The target is a helix-turn-helix transcriptional regulator from Bacillaceae.

Target sequence: MVHYEPSSFHLIREIKRMMTEKEYYFLLRRKKKITHIEIAKHIGCSQSLISRYERGNSDMSKIKIEKYRSYIDQK

Starting nanobody, numbered sequentially along the chain: QVQLVESGGGLVQPGGSLRLSCAASGFTEGLFTMSWVRQAPGEGFEWVSSINMNGRTRDGDSAKGRFTTSRDDAKNTLYLQMSNLQPEDTGVYYCATALIADGNFLYISWGQGTQVTVSS

Predicted starting complex, target first:
């Protein structure tokens, strides 16, 4: 069930201010049930790189981030 | 699926301290940005604080200087350490997180809340 209250738009705004685009795409990947294996295969990298990137333990090249985000958006 | 359960509320005297906990379950890949929100009787919701995946916090006006938000990712638990509590801090305290609905809209998932009462 989707919880969306008009009185909570201020709360969504404050939460969004703390969320990075990285967190948003992490949530969206999960929502769409895209596995680390699936997206790593598409990008041409290891699933551990995807996992470390999402956790903030490693960075990815700008090109890999664009492919990651584009893949999630299109699915 | 995702569940949030707050605890640690109670009756405390002005100037006192409490530590609230929020146990999160159903998160297969860890916690994202988590927030504390409160509601006094008959009033709207007030954002208290947020903490992101990296442990960076942002505090609302009511929390600055008095409340500390932290997380323990190994236990999937969010904490709110409250100090120097005053009667105006009385209310139900909720743990909240954003989820994504169909159509890619963010929505807020809430716990049941824990009552904090600050009274002489």
């Amino acid at each position: 069930m989707v919880h969306y209250e008009p009185s909570s738009f201020h709360l969504i705004r404050e939460i969004k201010r703390m969320m990075t685009e990285k967190e948003y795409y992490f949530l969206l990947r999960r929502k769409k049930k895209i596995t680390h294996i699936e997206i790593a295969k598409h990008i041409g990298c290891s699933q551990s790189l995807i996992s470390r990137y999402e956790r903030g333990n490693s960075d990815m090249s700008k090109i890999k981030i664009e492919k990651y985000r584009s893949y999630i958006d299109q699915k | 699926q995702v569940q949030l359960v707050e605890s640690g509320g109670g009756l405390v005297q002005p100037g006192g301290s409490l530590r609230l906990s929020c146990a999160a379950s159903g998160f297969t890949e860890g916690l994202f940005t988590m927030s504390w929100v409160r509601q006094a009787p008959g009033e709207g919701f007030e954002w208290v604080s947020s903490i992101n995946m990296n442990g960076r916090t942002r505090d609302g006006d009511s929390a600055k200087g008095r409340f500390t938000t932290s997380r323990d990712d190994a236990k999937n638990t969010l904490y709110l350490q409250m100090s120097n509590l005053q009667p105006e801090d009385t209310g139900v305290y909720y743990c909240a997180t954003a989820l994504i609905a169909d159509g890619n809209f963010l929505y807020i998932s809430w716990g049941q809340g824990t009552q904090v009462t600050v009274s002489s």

All structures and outcomes described here are a model's predictions, and none has been checked by experiment.

The first variant makes three swaps in the binder: S35D, I100V and I108R. In the starting design, our initial reference, Ser35 touches the target's Ile15, Ile108 touches Ile12 and Ile15, and Ile100 lies against Tyr24, Leu27, Leu28 and Lys31. Predicted binding is far weaker, and no reliable complex emerges. Placing two charges beside oily isoleucines is a plausible cause, though no single swap can be blamed.

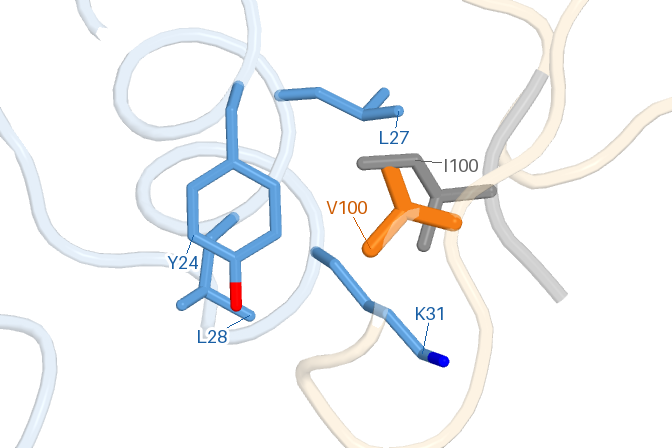
I100V, with the old side chain in gray, the new one in orange, and target residues Tyr24, Leu27, Leu28 and Lys31 in blue. These views use one predicted model apiece and draw its polar contacts as dashes; the discussion ignores those that don't recur across predictions.

F32Y adds a hydroxyl to a ring in CDR1, the first binding loop, that rests on the target's Phe26, Leu27 and Arg30. The variant ranks about the same, so the reference stays. Tyrosine keeps Phe26 and Leu27 but loses Arg30, and its hydroxyl appears to find no useful partner.

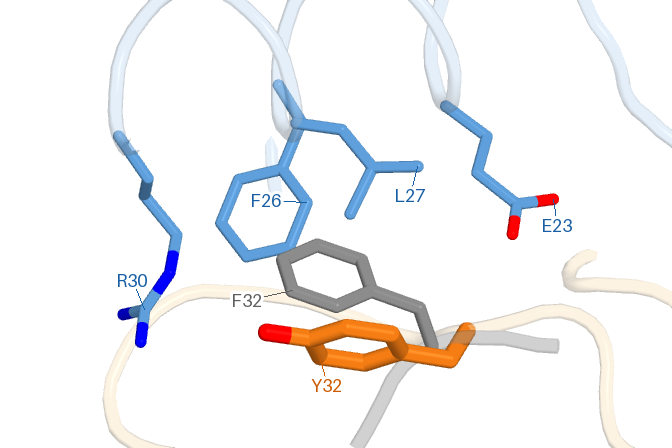
F32Y beside target residues Glu23, Phe26, Leu27 and Arg30.

In CDR2, N52V replaces an asparagine that touches the target's Met18. Computed binding goes down sharply. The model cannot place this binder with confidence, so contacts offer no explanation, although a branched, nonpolar side chain may disturb the loop's shape.

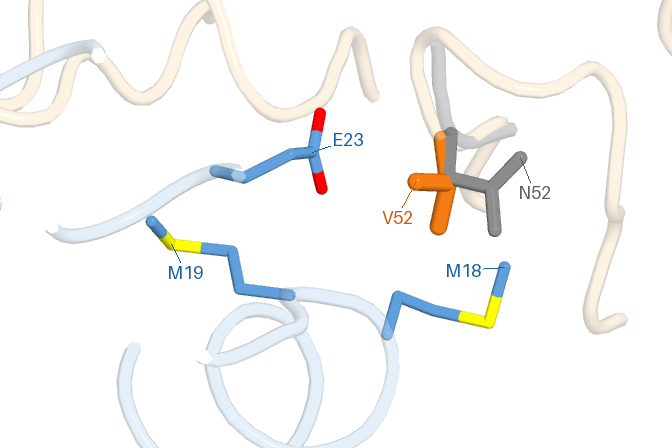
N52V, overlaid on the reference pose, near target residues Met18, Met19 and Glu23.

F32V trades the binder's ring on target Phe26, Leu27 and Arg30 for a small branched side chain. This is predicted to boost binding, and the variant becomes the reference. Val32 keeps Phe26 and Leu27 and adds Glu23. The binder shifts, and its Thr28 and Glu29 gain backbone hydrogen bonds with the target's Arg30. Less bulk probably lets CDR1 settle more comfortably against the helix.

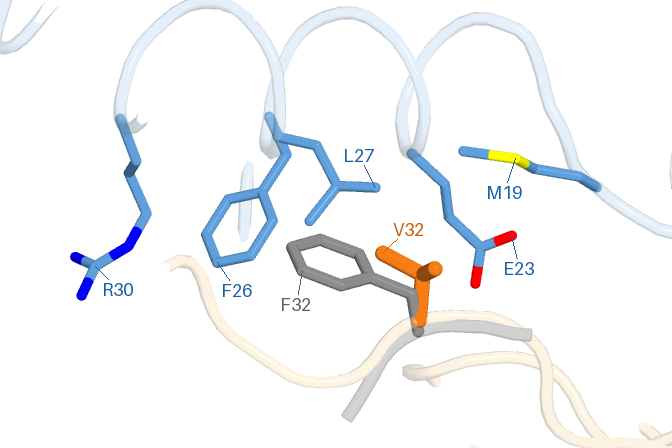
F32V among target residues Met19, Glu23, Phe26, Leu27 and Arg30.

E29D shortens the binder's Glu29, which now touches the target's Arg30 and Lys31 besides making that backbone bond. The variant ranks far worse. Asp29 only grazes target Phe26 and Arg30, and neighboring Thr28 loses its bond too. Since the charge is unchanged, the side chain's reach seems to matter.

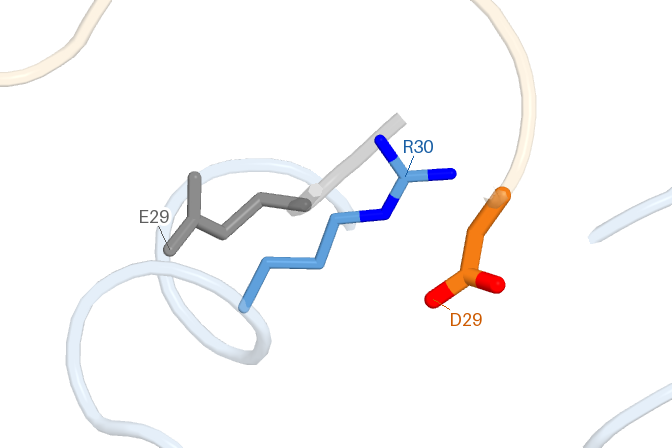
E29D near the target's Arg30, with the old binder overlaid on the new pose.

Over in CDR3, I108Y puts a ring where isoleucine meets the target's Ile15 and Lys16. Predicted affinity is lower. Tyrosine has the same partners, but the binder moves, breaking backbone hydrogen bonds from its Phe45 to target Tyr4 and from its Leu106 to target Lys16. Making room for the ring may be what costs those bonds.

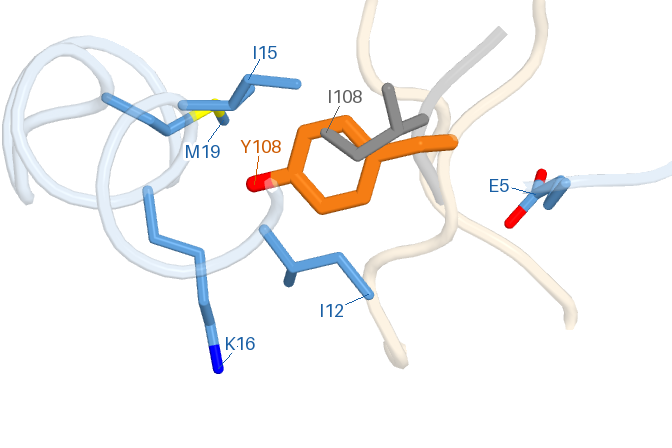
I108Y with target residues Glu5, Ile12, Ile15, Lys16 and Met19.

Next, E29L, S50P and N104S change all three loops at once. The binder's Glu29 contacts target Arg30 and Lys31, while Ser50 touches Met18 and Asn104 touches Leu28. Together they are predicted to diminish binding greatly, leaving no dependable pose. Removing an acid near basic residues could hurt, as could proline's constraint on the backbone, but the effects cannot be separated.

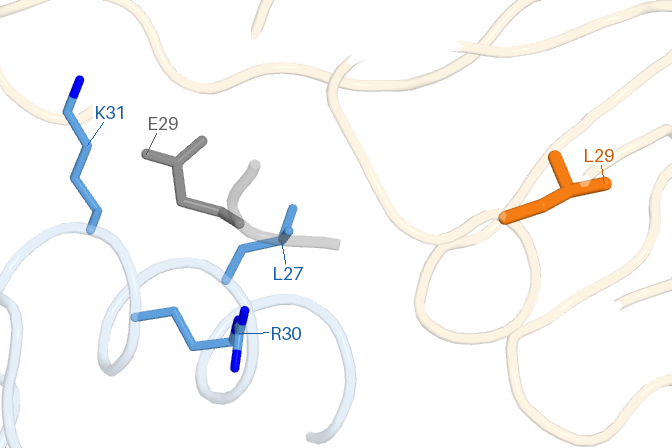
E29L, overlaid on the reference pose, beside target residues Leu27, Arg30 and Lys31.

A101S adds a hydroxyl to a CDR3 alanine that just brushes the target's Lys31. The result ranks worse. Serine makes the same glancing contact, while the binder's Thr33, Ile108 and Trp110 lose some packing elsewhere. Nothing at the swapped position clearly explains the drop.

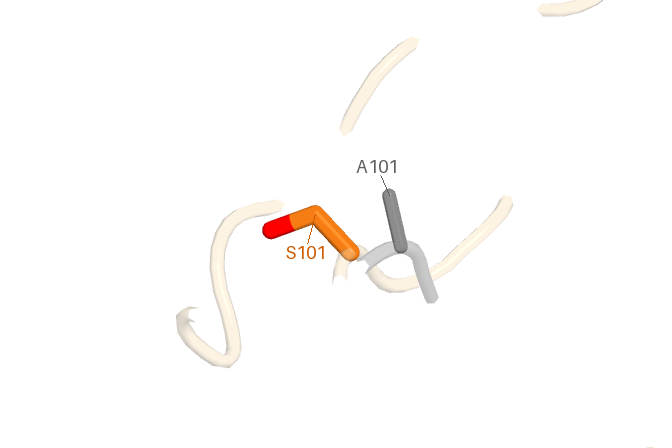
A101S, with no target residue near enough to be drawn.

V32L, N52S and I100L arrive together. In the reference, Val32 sits on the target's Glu23, Phe26 and Leu27, Asn52 skims Glu23, and Ile100 lies against Tyr24, Leu27, Leu28 and Lys31, with a backbone hydrogen bond to that lysine. Predicted binding is much weaker. Leu32 exchanges Glu23 for Met19, Ser52 remains peripheral, and Leu100 keeps the packing without the bond. The binder's Thr33 also loses its backbone bond to Glu23. Extra bulk at 32 may unseat CDR1, though the other swaps could contribute.

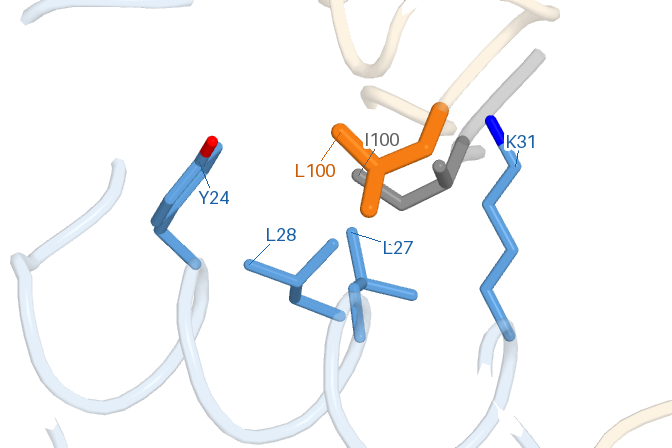
I100L against target residues Tyr24, Leu27, Leu28 and Lys31.

Another variant combines T33E, A98Y and L106Q. The binder's Thr33 touches target Met18 and hydrogen-bonds to Glu23, Ala98 touches Met19, and Leu106 contacts Lys16, Met19 and Tyr24. Computed binding goes down steeply, with no trustworthy arrangement of the two proteins. Each swap is suspect: an acid faces an acid, a large ring replaces a methyl group, and a polar amide takes over an oily contact.

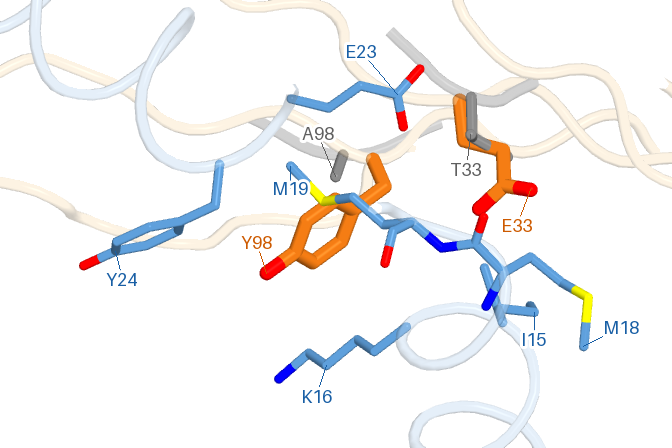
T33E and A98Y, overlaid on the reference pose, near target residues Ile15, Met18, Met19 and Glu23.

T28P, T33I and A98L revisit two of those sites. Beforehand, the binder's Thr28 has a backbone bond to target Arg30, Thr33 contacts Met18 and bonds to Glu23, and Ala98 rests on Met19. Predicted affinity is higher, and all three swaps enter the reference. In a shifted pose, Ile33 covers target Met18, Met19 and Glu23, Leu98 reaches Ile12, Ile15 and Met19, and Pro28 makes no lasting contact. The binder's Glu29 also gains a salt bridge to Arg29. Broader hydrophobic packing probably outweighs the lost hydrogen bonds, but the credit belongs to the set.

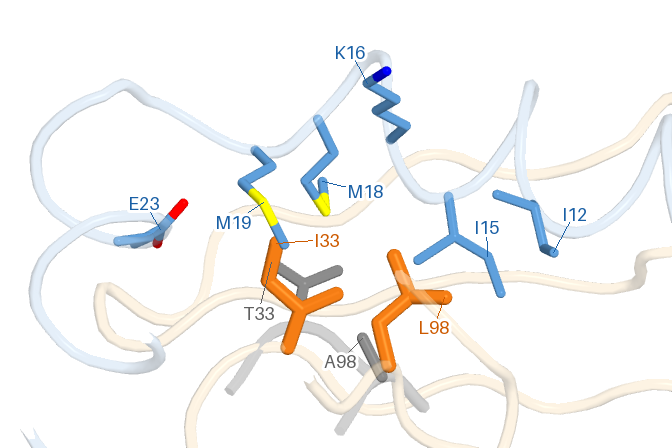
T33I and A98L with target residues Ile12, Ile15, Met18, Met19 and Glu23.

M53Y replaces a flexible CDR2 methionine lying against the target's Phe26 and Arg55. This variant ranks worse. Tyr53 touches target Glu23, Phe26 and Glu54 and hydrogen-bonds to the backbone of Glu54. However, the binder moves, costing its Glu29 the salt bridge and its Gly30 a backbone bond to Arg30. The local gain seems to come at CDR1's expense.

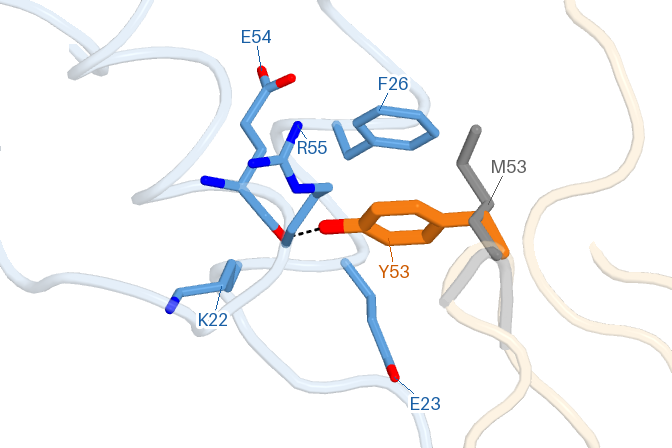
M53Y near target residues Glu23, Phe26, Glu54 and Arg55, with the old binder overlaid on the new pose.

The next swaps are E29W, F105V and L106F. The binder's Glu29 pairs with target Arg29, touches Arg30 and has a backbone bond to Arg55, although it sits near the like-charged Glu54. Phe105 has no consistent partner, and Leu106 touches target Lys16 and Met19. The combination is predicted to diminish binding. Phe106 adds a contact with Tyr24, but neither Trp29 nor Val105 steadily engages the target. Losing the glutamate's interactions is one likely cost.

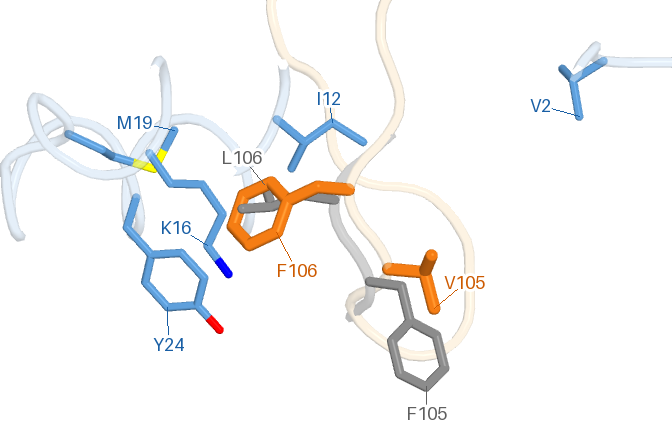
L106F and F105V with target residues Ile12, Lys16, Met19 and Tyr24.

I100Y brings an aromatic ring to the CDR3 site that touches the target's Tyr24, Leu27, Leu28 and Lys31. Computed binding goes up, making this the new reference. Tyr100 lies against target Arg30 and Lys31, while the binder's Glu29 gains a salt bridge to Arg30 and its Trp47 picks up His10 and Leu11. A flat ring can rest along the long side chains of arginine and lysine, which may explain the gain.

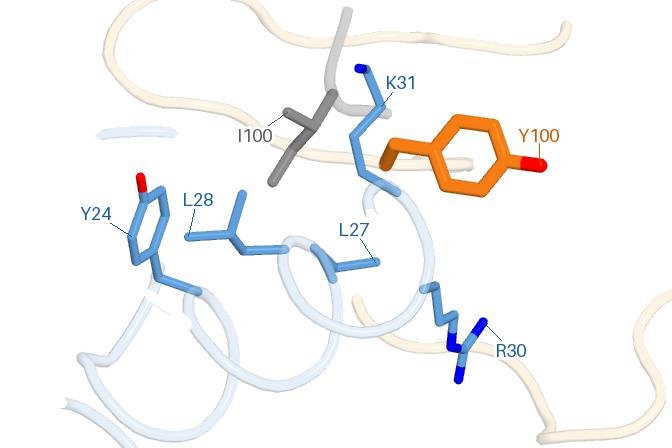
I100Y among target residues Tyr24, Leu27, Leu28, Arg30 and Lys31.

V32F restores the starting residue where valine touches the target's Glu23, Phe26 and Leu27. Predicted affinity is far lower. Phe32 keeps Phe26 and Leu27 and reclaims Arg30, while the binder's Tyr100 loses that arginine and Ala101 loses Leu27. The two rings appear to compete for the same patch, suggesting that a small residue at 32 matters even more now.

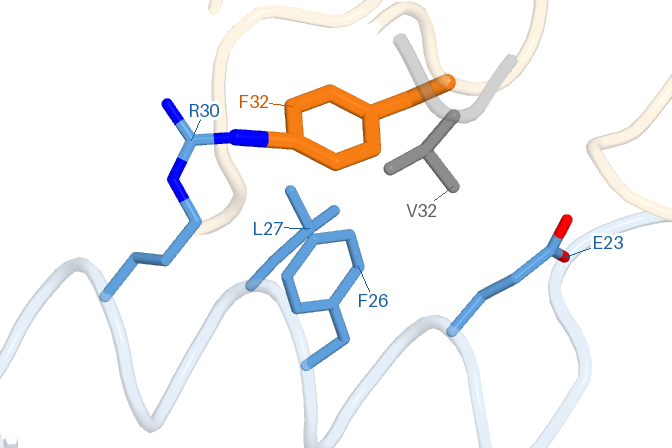
V32F beside target residues Glu23, Phe26, Leu27 and Arg30.

With Y100Q, a flexible amide replaces the binder's ring on target Arg30 and Lys31. Predicted binding is weaker. Gln100 holds on to Lys31 alone, and the binder's Glu29 loses a backbone bond to Arg30. Polarity and length apparently cannot stand in for tyrosine's broad face.

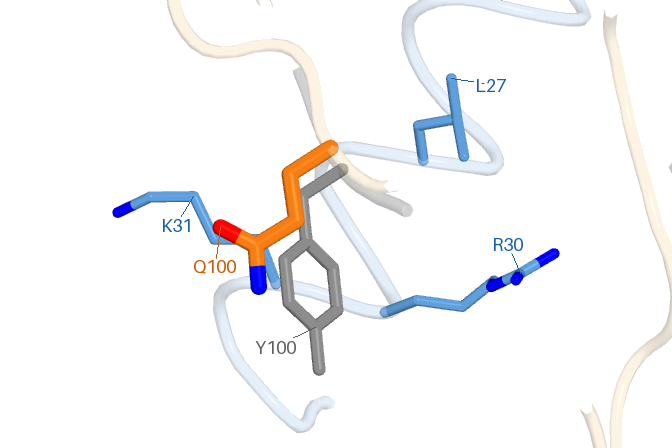
Y100Q near target residues Leu27, Arg30 and Lys31.

A101G removes the methyl group from the binder's Ala101, which by now nestles against target Tyr24 and Leu27. The variant ranks much worse. Glycine gives up that packing for a backbone bond to Lys31, the pose changes, and the binder's Glu29 loses both its salt bridge and its backbone bond to Arg30. Alanine probably helps hold CDR3 in shape as well as filling a small space.

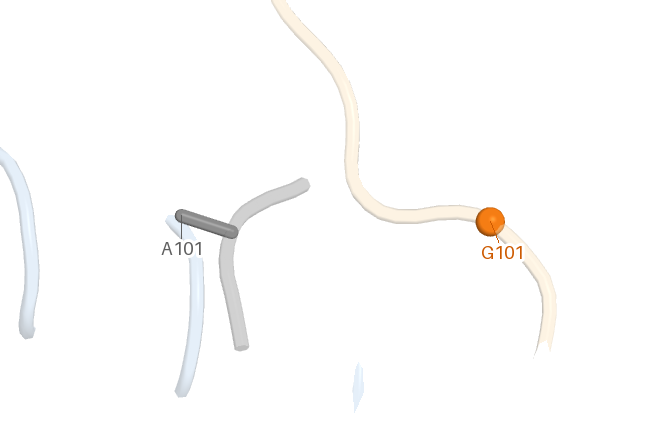
A101G, with the old binder overlaid on the new pose and no target residue close enough to be drawn.

E29K reverses the charge of a binder residue that touches target Phe26 and forms salt bridges with Arg29 and Arg30. Computed binding drops a long way. Lys29 keeps only the Phe26 contact, as would be expected if the two arginines repel its positive charge.

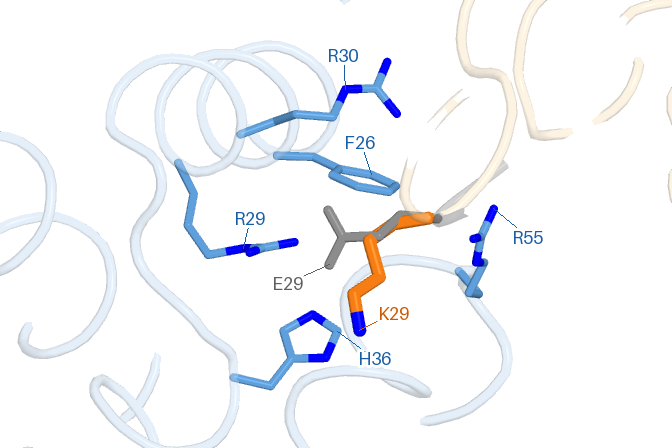
E29K with target residues Phe26, Arg29, Arg30, His36 and Arg55.

L99Y enlarges a CDR3 leucine that makes only light contact with the target's Leu27 and Arg30. Predicted binding is far weaker, and the model finds no convincing pose. The cause is unclear, though leucine may support the loop in a way the larger ring cannot.

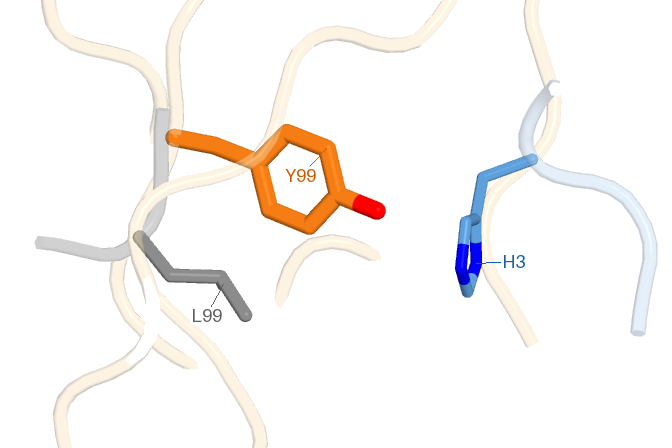
L99Y with the target's His3.

The best design overall is the reference established by I100Y, which also carries T28P, F32V, T33I and A98L. It ranks far better than the start, and its interface is predicted with confidence.

Final sequence: QVQLVESGGGLVQPGGSLRLSCAASGFPEGLVIMSWVRQAPGEGFEWVSSINMNGRTRDGDSAKGRFTTSRDDAKNTLYLQMSNLQPEDTGVYYCATLLYADGNFLYISWGQGTQVTVSS

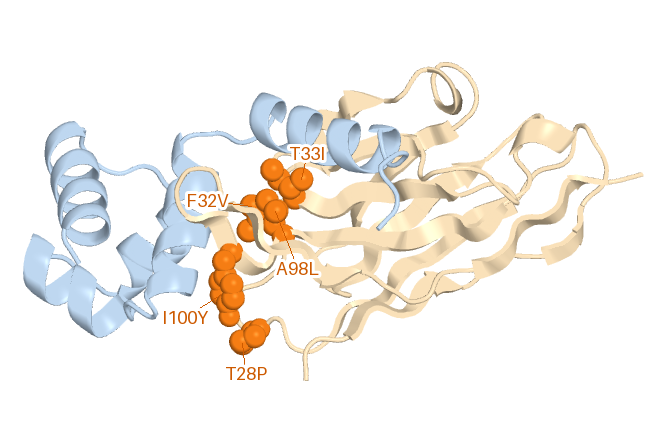
The final complex, with the target in pale blue, the binder in pale orange, and side chains that differ from the start as orange spheres.

The predictions favor a binder that covers two neighboring surfaces of this target. One is the oily stretch of Leu11, Ile12, Ile15, Met18 and Met19. It suits medium-sized hydrophobic side chains such as the binder's Ile33, Leu98 and Leu106, supported by the framework residues Val37, Trp47 and Trp110.

The other is the target helix running from Glu23 to Lys31. Its basic end favors a full-length glutamate at binder position 29 and a tyrosine at 100, with the binder's Asp102 adding a salt bridge to Lys31. Around target Tyr24, Phe26 and Leu27, the preferred binder residues are small and nonpolar, Val32 and Ala101, alongside the flexible Met53.

The predictions argue against shortening or reversing the acid at binder position 29, putting a ring at 32, introducing tyrosine at 53, 99 or 108, replacing Asn52 with valine, or changing Ala101 to serine or glycine. New charges facing the oily stretch also look unfavorable, though they appear only in combined swaps. A new contact is best judged across the whole interface, since several variants that gain one also loosen CDR1's hold on the target's Arg29 or Arg30 and rank worse.